# Redesigning a Small Helical Binder, One Variant at a Time

The target is an NlpC/P60 domain-containing protein from unclassified Gammaproteobacteria.

Target sequence: MRMRDSAGLAGILTTLLLAAGCADTPARDPRGHGASVPEPALRAPIADLALAMVGVPYRYGGSDPDEGFDCSGLVYYTYTSNGYAVPRTSRAQFAVARPIPLAEAAAGDLVFFKDEAKLSHVGIYLGDGRFVHAPSSGGTVRVAKLDAPYYQEHLVAVGRLLP

Starting binder: MLTFEEVAEILDKYLDEFDKLGIIGEQFDLARKLYEENEEEFDKVPGLTADEAFDGLLSYFYLKIKEAQ

In silico complex, binder last:
């Protein structure tokens, strides 16, 4: 690969990321408005714990940082560690969550995704256009931008488990 | 400046595989594989995190598939 081509491959991917999400992730002010939802004091510790789990390996059926997490296991761990009973599976979490318009989503809310025909994935919103999730076998808990075209097209709902 | 054709030629070899995978977790696995195989190139981009590169690969494939419809 030529030097121009090597730098350009990464440059094109960066451009795609920026074009897909440049209008949103406000790198902005994590103190300004992302954390300003009036009642979210209970939800911020959930988002903080989810961020602390970044790097923990994915494990099917896992719900503990020592064993690893699947997507709904991360939700289960972060909520129960903060004193809230929540269902273990993403479908049960979706069934009990109150729908929230994306514009009103706050740190700790859940983002639900579908593949072909069914709900299949869940993550924890950070309040600033980003979310944390445990993606799949071989991966680790990681941060993603909700406005990336892939996640936009798979997004089913934002849901709130707490009042 | 990287030419679009050169990047597209590399990634498009996997387009059919990505499209056939229909399941989010399997699509994540392919994107992770491609990131890991090309990590040296992604490391050359200042400020690009592994997470951003991974999501960029997913979004590239999604947009290419949508474009072909």

Every structure and every verdict on binding below was computed from predicted complexes; nothing here was measured in a lab.

## 1. G22K

The first variant changed G22, in a binder loop. Glycine has no side chain to offer, and this one made only light contact with the target's D115 and E116.

G22K likely favored complex formation, a plain predicted gain, so K22 was carried forward in the current lead. The lysine settled against the target's E116 as the whole binder shifted its modelled position. A likely reason is charge: lysine is positive and glutamate negative.

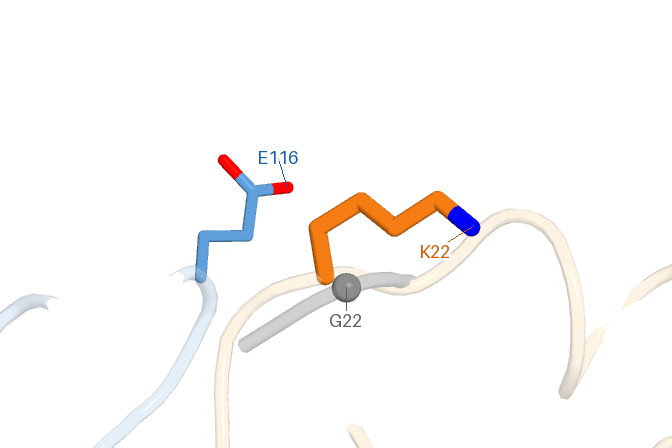
Close-up of G22K beside the target's E116, with the old side chain in gray, the new one in orange and the target in blue; the old binder is laid onto the new pose. Throughout, dashed lines are the polar contacts of just the one model drawn; some don't hold up in repeat predictions, and the text doesn't count them.

## 2. K22L

The same loop position came next. In the current lead, K22 rested against the target's E116; leucine is similar in reach but greasy and uncharged.

Given K22L, the binder would likely bind the target worse, so K22 stayed. L22 still touched E116 in the model. The contact survived but the charge did not, which probably explains the drop.

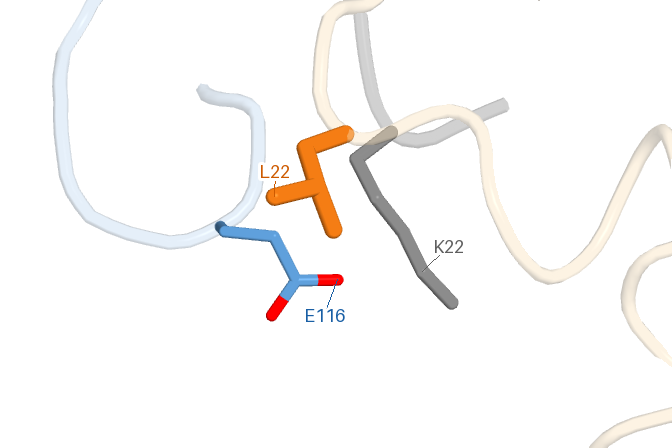
Close-up of K22L beside the target's E116.

## 3. K22P + F28N + D29N

This variant changed three residues. K22 touched the target's E116 from its loop. On helix 2, F28 sat among the target's H121, H133, P135, S136, Y150 and Y151, while D29 hydrogen-bonded to the target's S136.

K22P + F28N + D29N on the binder: predicted binding far down versus the running best. The lead was unchanged. The model no longer placed the binder with confidence, so there are no new contacts to read. Swapping a large aromatic for small, polar asparagine at position 28 may have cost a good deal, but the three mutations cannot be separated.

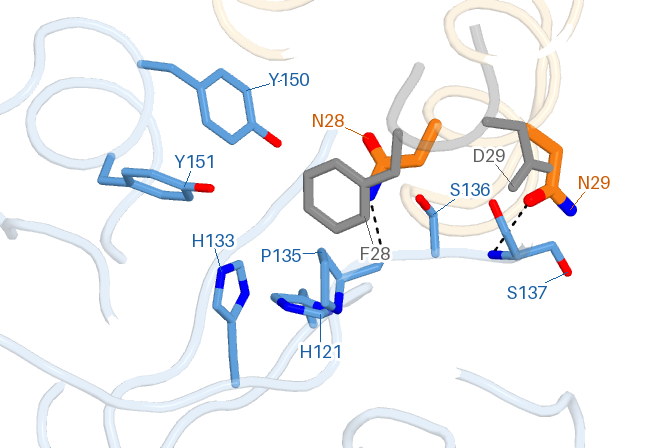
Close-up of F28N and D29N near the target's H121, H133, P135, S136, S137, Y150 and Y151.

## 4. I24D

I24 lies near the start of helix 2. In the current lead it packed against the target's F113, K114, D115 and H154, and its backbone hydrogen-bonded to D115. Aspartate is smaller and negatively charged.

Honestly, the I24D mutant looked like a large step backward in the predictions, and I24 was kept. The binder lost its confident placement on the target. The likely reason is that an acid cannot replace isoleucine's greasy contact with F113, and it also brings a negative charge close to D115.

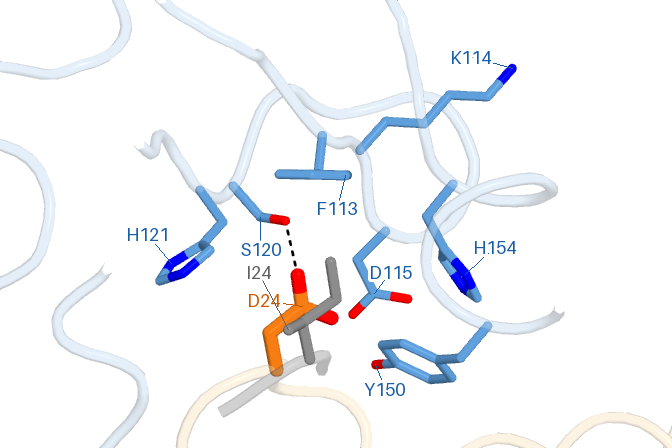
Close-up of I24D near the target's F113, K114, D115, S120, H121, Y150 and H154.

## 5. E9L + F28D + L58H

These mutations fell on three different helices. E9, on helix 1, formed a salt bridge with the target's R2. F28 filled its place among the target's histidines, P135, S136 and tyrosines, and L58, on helix 3, packed against the target's Y150.

The E9L + F28D + L58H combination severely compromised predicted affinity for the target, and none of it was kept. No trustworthy complex emerged. Each mutation replaced a side chain with one of quite different character, and putting a charge where F28's ring had been is a plausible contributor. The blame cannot be divided further.

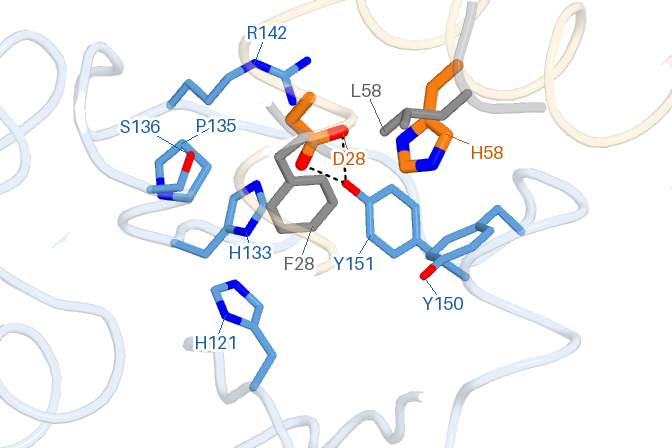
Close-up of F28D and L58H near the target's H121, H133, P135, S136, R142, Y150 and Y151.

## 6. F18L + F28T + L48K

F18, on helix 1, only grazed the target's Y150. F28 still had its broad set of contacts around the target's H121, H133 and Y150. L48, in a loop, had no lasting contact with the target.

For this binder, F18L + F28T + L48K strongly hindered predicted binding, and the lead stood. Again the model gave no reliable placement. Threonine is much smaller than phenylalanine and has no ring, so F28T may have left a gap, though the other two mutations could have contributed.

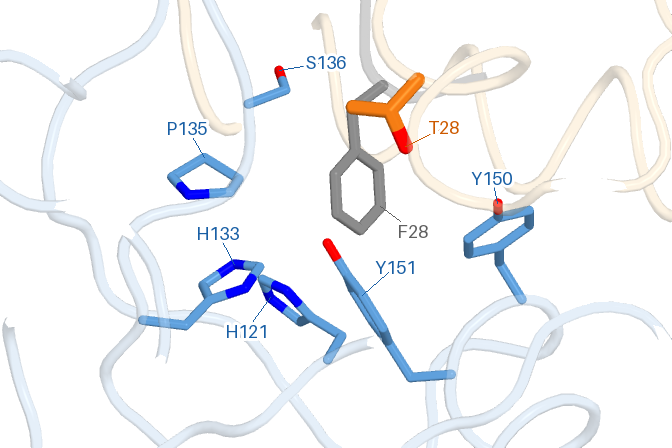
Close-up of F28T near the target's H121, H133, P135, S136, Y150 and Y151.

## 7. K22N

This variant returned to the loop, where K22 touched the target's E116. Asparagine is polar like lysine, but shorter and neutral.

K22N likely disfavored complex formation, a plain predicted loss, and K22 remained. N22 still met E116, but elsewhere the salt bridge between the binder's E52 and the target's K145 disappeared. As with leucine, the missing positive charge is the likeliest reason.

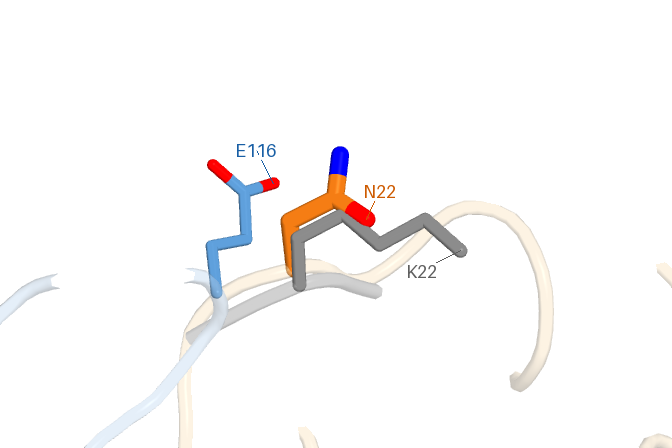
Close-up of K22N beside the target's E116.

## 8. K22G + R32M + E36Q

One mutation here restored the original glycine at position 22, giving up the lysine beside E116. The other two were on helix 2. R32 hydrogen-bonded to the backbone of the target's S137 and packed against G138, while E36 had no lasting contact with the target.

With K22G + R32M + E36Q, the binder would likely bind the target far better. All three were carried forward, making G22, M32 and Q36 part of the current lead. The modelled pose shifted. M32 now packed against the target's G139, and Q36 hydrogen-bonded to the backbone of G138. Elsewhere, D29 gained a hydrogen bond to the backbone of S137, F18 packed on Y150 and F54 reached P135, while F28 lost S136 and E52 lost its salt bridge with K145. The new contacts along the glycine stretch may explain the gain, but no single mutation can claim it.

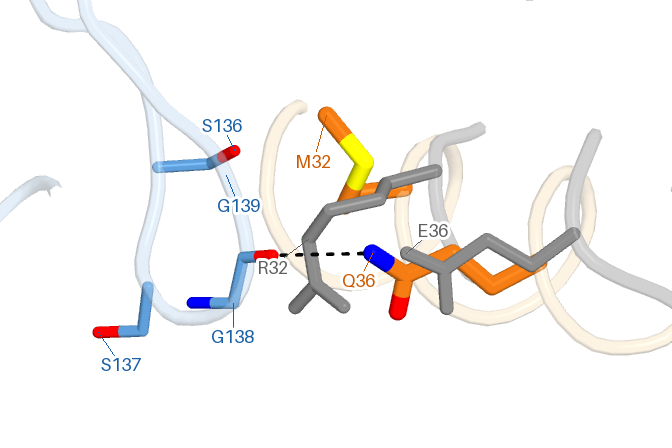
Close-up of R32M and E36Q near the target's S136, S137, G138 and G139.

## 9. I23S + E26K + E39K

I23, in the loop before helix 2, made slight contact with the target's D115. E26 and E39, both on helix 2, had no steady contact with the target.

I23S + E26K + E39K on the binder: predicted binding down versus the running best. The lead was kept. The pose moved, yet S23 made the same slight contact with D115, and neither lysine found a lasting partner on the target. The contacts at these positions do not explain the loss.

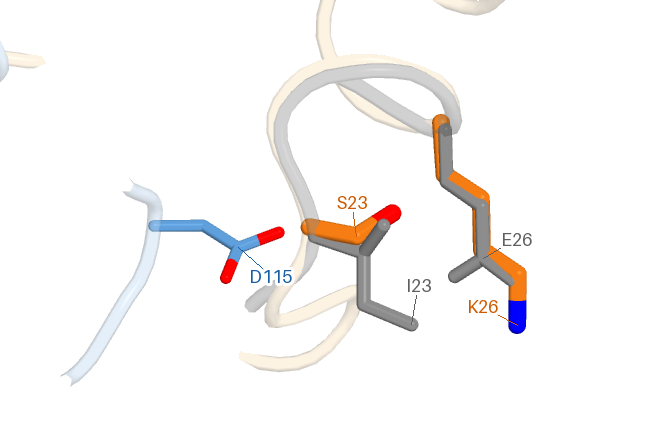
Close-up of I23S and E26K near the target's D115, with the old binder laid onto the new pose.

## 10. A31I + F54I + S59D

A31, on helix 2, had no steady target contact. On helix 3, F54 packed against the target's P135 and R142, and S59 packed on P149 while its side chain hydrogen-bonded to the backbone of Y150.

Honestly, the A31I + F54I + S59D mutant looked like a large step backward in predicted binding, and nothing was carried forward. Confidence in the binder's placement was lost. F54I removed an aromatic ring and S59D added a charge; either might matter, but the variant does not say which.

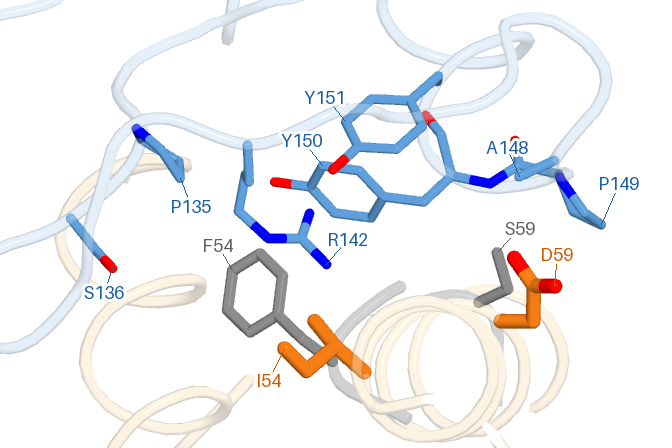
Close-up of F54I and S59D near the target's P135, S136, R142, A148, P149, Y150 and Y151, with the variant laid onto the earlier design's pose.

## 11. I23S

This variant tested I23S alone. The isoleucine touched the target's D115 only lightly.

The I23S mutation compromised predicted affinity for the target, so I23 stayed. On its own, then, it was enough to cause a plain drop. S23 kept the light touch on D115 in a shifted pose. The binder's L48 gained contact with the target's L17, but the neighboring I24 lost its backbone hydrogen bond to D115. Replacing a greasy side chain with a small polar one may have unsettled this loop.

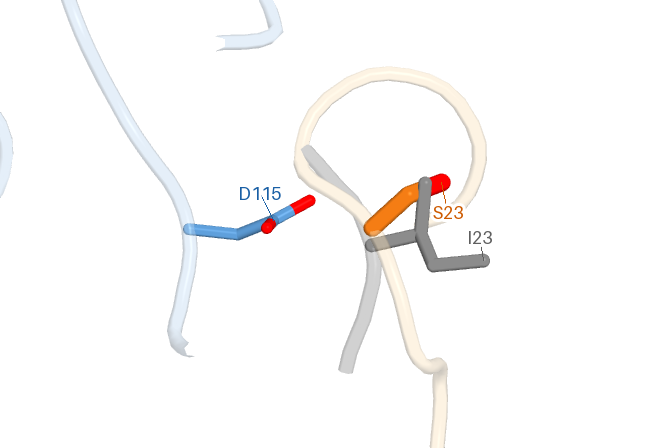
Close-up of I23S near the target's D115, with the old binder laid onto the new pose.

## 12. D29L + M32Q + Y62K

On helix 2, D29 hydrogen-bonded to the backbone of the target's S137, and M32 packed on G139. On helix 3, Y62 packed against the target's P149 and E153 and hydrogen-bonded to E153.

For this binder, D29L + M32Q + Y62K strongly hindered predicted binding, and the lead held. The model found no dependable placement. Leucine's side chain cannot hydrogen-bond, so the link from D29 to S137 could not be kept, but the share owed to each mutation is unknown.

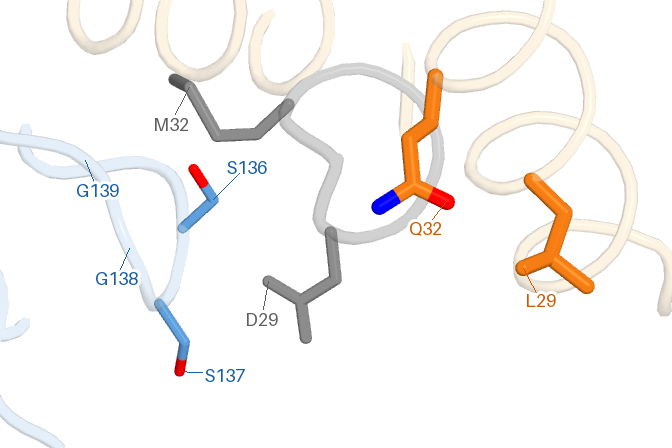
Close-up of D29L and M32Q near the target's S136, S137, G138 and G139, with the variant laid onto the earlier design's pose.

## 13. L15I

L15 sits on helix 1 and had no steady contact with the target. Isoleucine is equally greasy but differently branched.

L15I likely disfavored complex formation, a plain predicted loss, and L15 was retained. I15 made no steady target contact either. Other binder residues even gained some: F4 on the target's L9, D55 on A144 and L58 on Y151. The contacts therefore do not explain the result; a change in packing within the binder is possible.

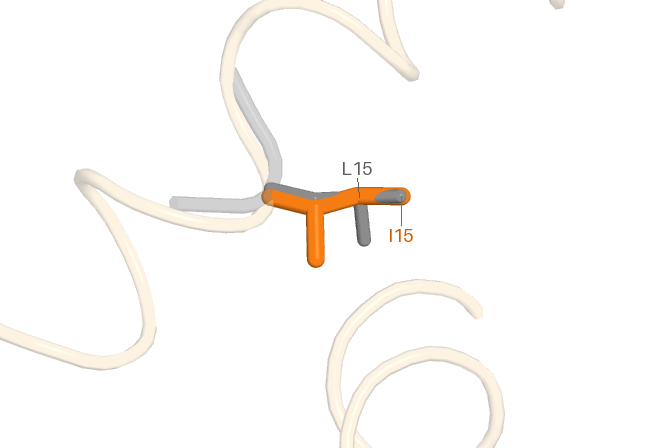
Close-up of L15I, with no target residue near enough to be drawn and the old binder laid onto the new pose.

## 14. F28Y + D29K + F54W

F28 packed among the target's H121, H133, P135, Y150 and Y151. D29 bonded to the backbone of S137, and F54 lay against P135 and R142.

With F28Y + D29K + F54W, the binder would likely bind the target far worse, so all three original residues stayed. No confident complex remained. Two of the swaps kept an aromatic ring, whereas D29K reversed a charge. That makes D29K a reasonable suspect, not a proven cause.

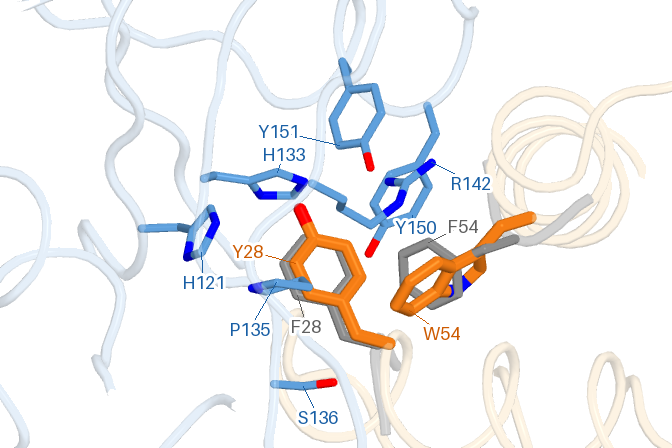
Close-up of F28Y and F54W near the target's H121, H133, P135, S136, R142, Y150 and Y151.

## 15. D51H

D51, on helix 3, formed a salt bridge with the target's R142, packed against it, and hydrogen-bonded to it through its own backbone.

D51H on the binder: predicted binding far down versus the running best. D51 was kept. The binder could no longer be placed reliably. Histidine lacks aspartate's negative charge, so losing the attraction to R142 is the likely cause.

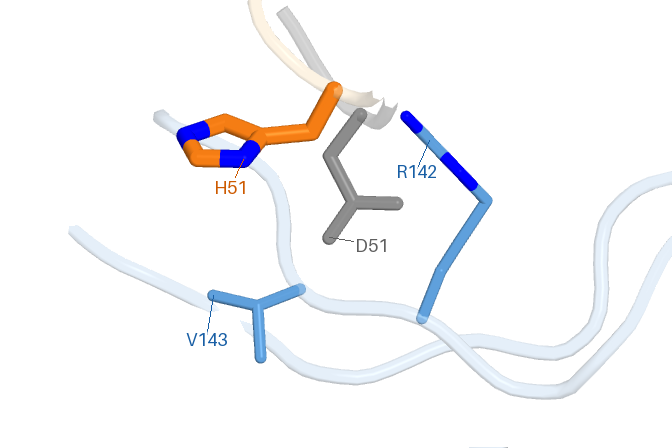
Close-up of D51H near the target's R142 and V143, with the variant laid onto the earlier design's pose.

## 16. L58F

L58, on helix 3, packed against the target's Y150. Phenylalanine is also greasy, but bulkier and aromatic.

Honestly, the L58F mutant looked like a large step backward in the predictions, and L58 remained. Its placement on the target was no longer credible. The larger ring may simply have been too big for the space beside Y150.

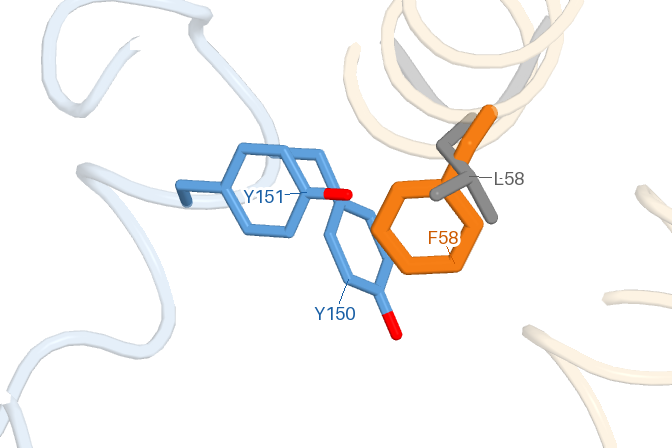
Close-up of L58F near the target's Y150 and Y151, with the variant laid onto the earlier design's pose.

## 17. E9K

E9, on helix 1, had met the target's R2 in an earlier lead, but had no steady target contact in this one. Lysine reverses its charge.

The E9K mutation spared predicted affinity for the target, with no real change either way, and E9 was kept. K9 made no steady contact either, which fits a position where charge has little to act on.

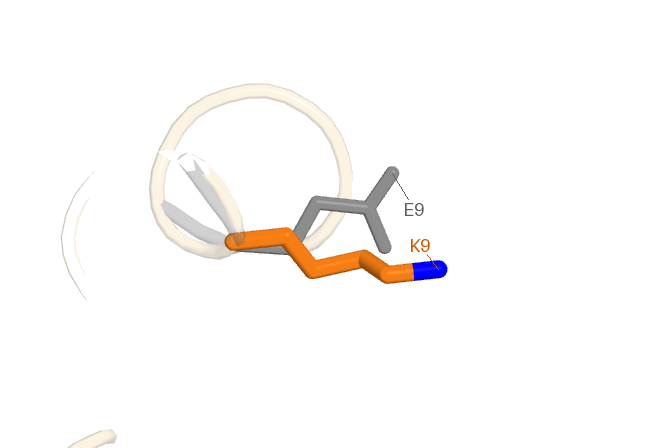
Close-up of E9K, with no target residue near enough to be drawn.

## 18. I24E + D29I + F54L

I24 packed against the target's F113, K114, D115 and H154, with a backbone hydrogen bond to D115. D29 bonded to the backbone of S137, and F54 packed on P135 and R142.

For this binder, I24E + D29I + F54L strongly hindered predicted binding, and the lead was unchanged. No reliable pose was found. An acid at position 24 again put a charge in place of a greasy side chain, a likely contributor, though the other two mutations cloud the picture.

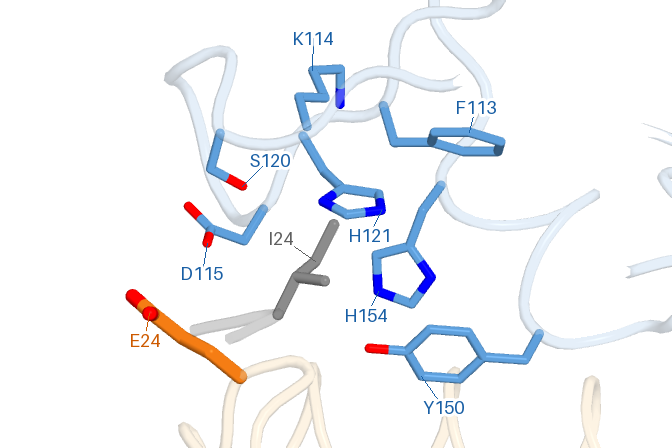
Close-up of I24E near the target's F113, K114, D115, S120, H121, Y150 and H154, with the variant laid onto the earlier design's pose.

## The best design

The overall best was the eighth variant, predicted to bind far better than the start. With glycine back at position 22, it differs from the starting binder only by R32M and E36Q.

Final binder: MLTFEEVAEILDKYLDEFDKLGIIGEQFDLAMKLYQENEEEFDKVPGLTADEAFDGLLSYFYLKIKEAQ

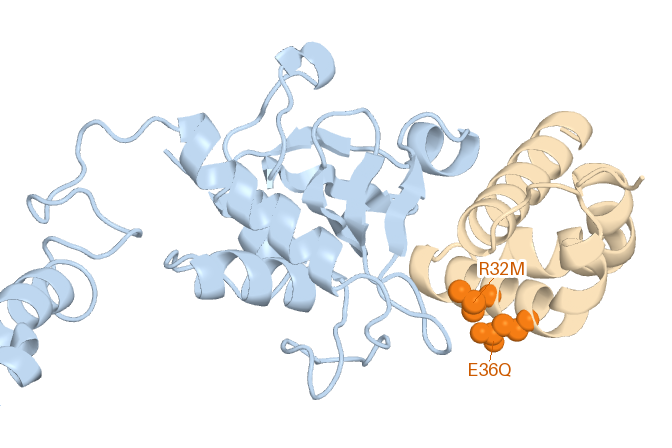
The whole final complex, with the target in pale blue, the binder in pale orange, and the side chains that differ from the start, M32 and Q36, as orange spheres.

## What this target wants from a binder

The predictions favor a greasy side chain at position 24, against the target's F113 and H154; aspartate alone was enough to undo the modelled complex. They favor leucine at 58, beside Y150, where phenylalanine failed on its own. At 51 they favor an acid to pair with the target's R142. D55 also pairs with R142, but was never changed.

F28 sits among the target's H121, H133, P135, Y150 and Y151, and F54 against P135 and R142. Every replacement tried at either position came with a large predicted loss, but always alongside other mutations, so keeping phenylalanine is the cautious reading. The same doubt applies to D29, which bonds to the backbone of S137, and to S59 and Y62 near P149.

Along the target's G138 and G139, M32 and Q36 arrived with the largest gain, though their separate shares are unknown. At position 22, lysine beat glycine, leucine and asparagine in the early pose, yet glycine returned in the best design, so the preference there seems to depend on the rest of the binder.

Finally, the predictions advise caution away from the main contacts. I23S and L15I each lowered predicted binding with little or no direct contact to explain it, while E9K changed nothing noticeable.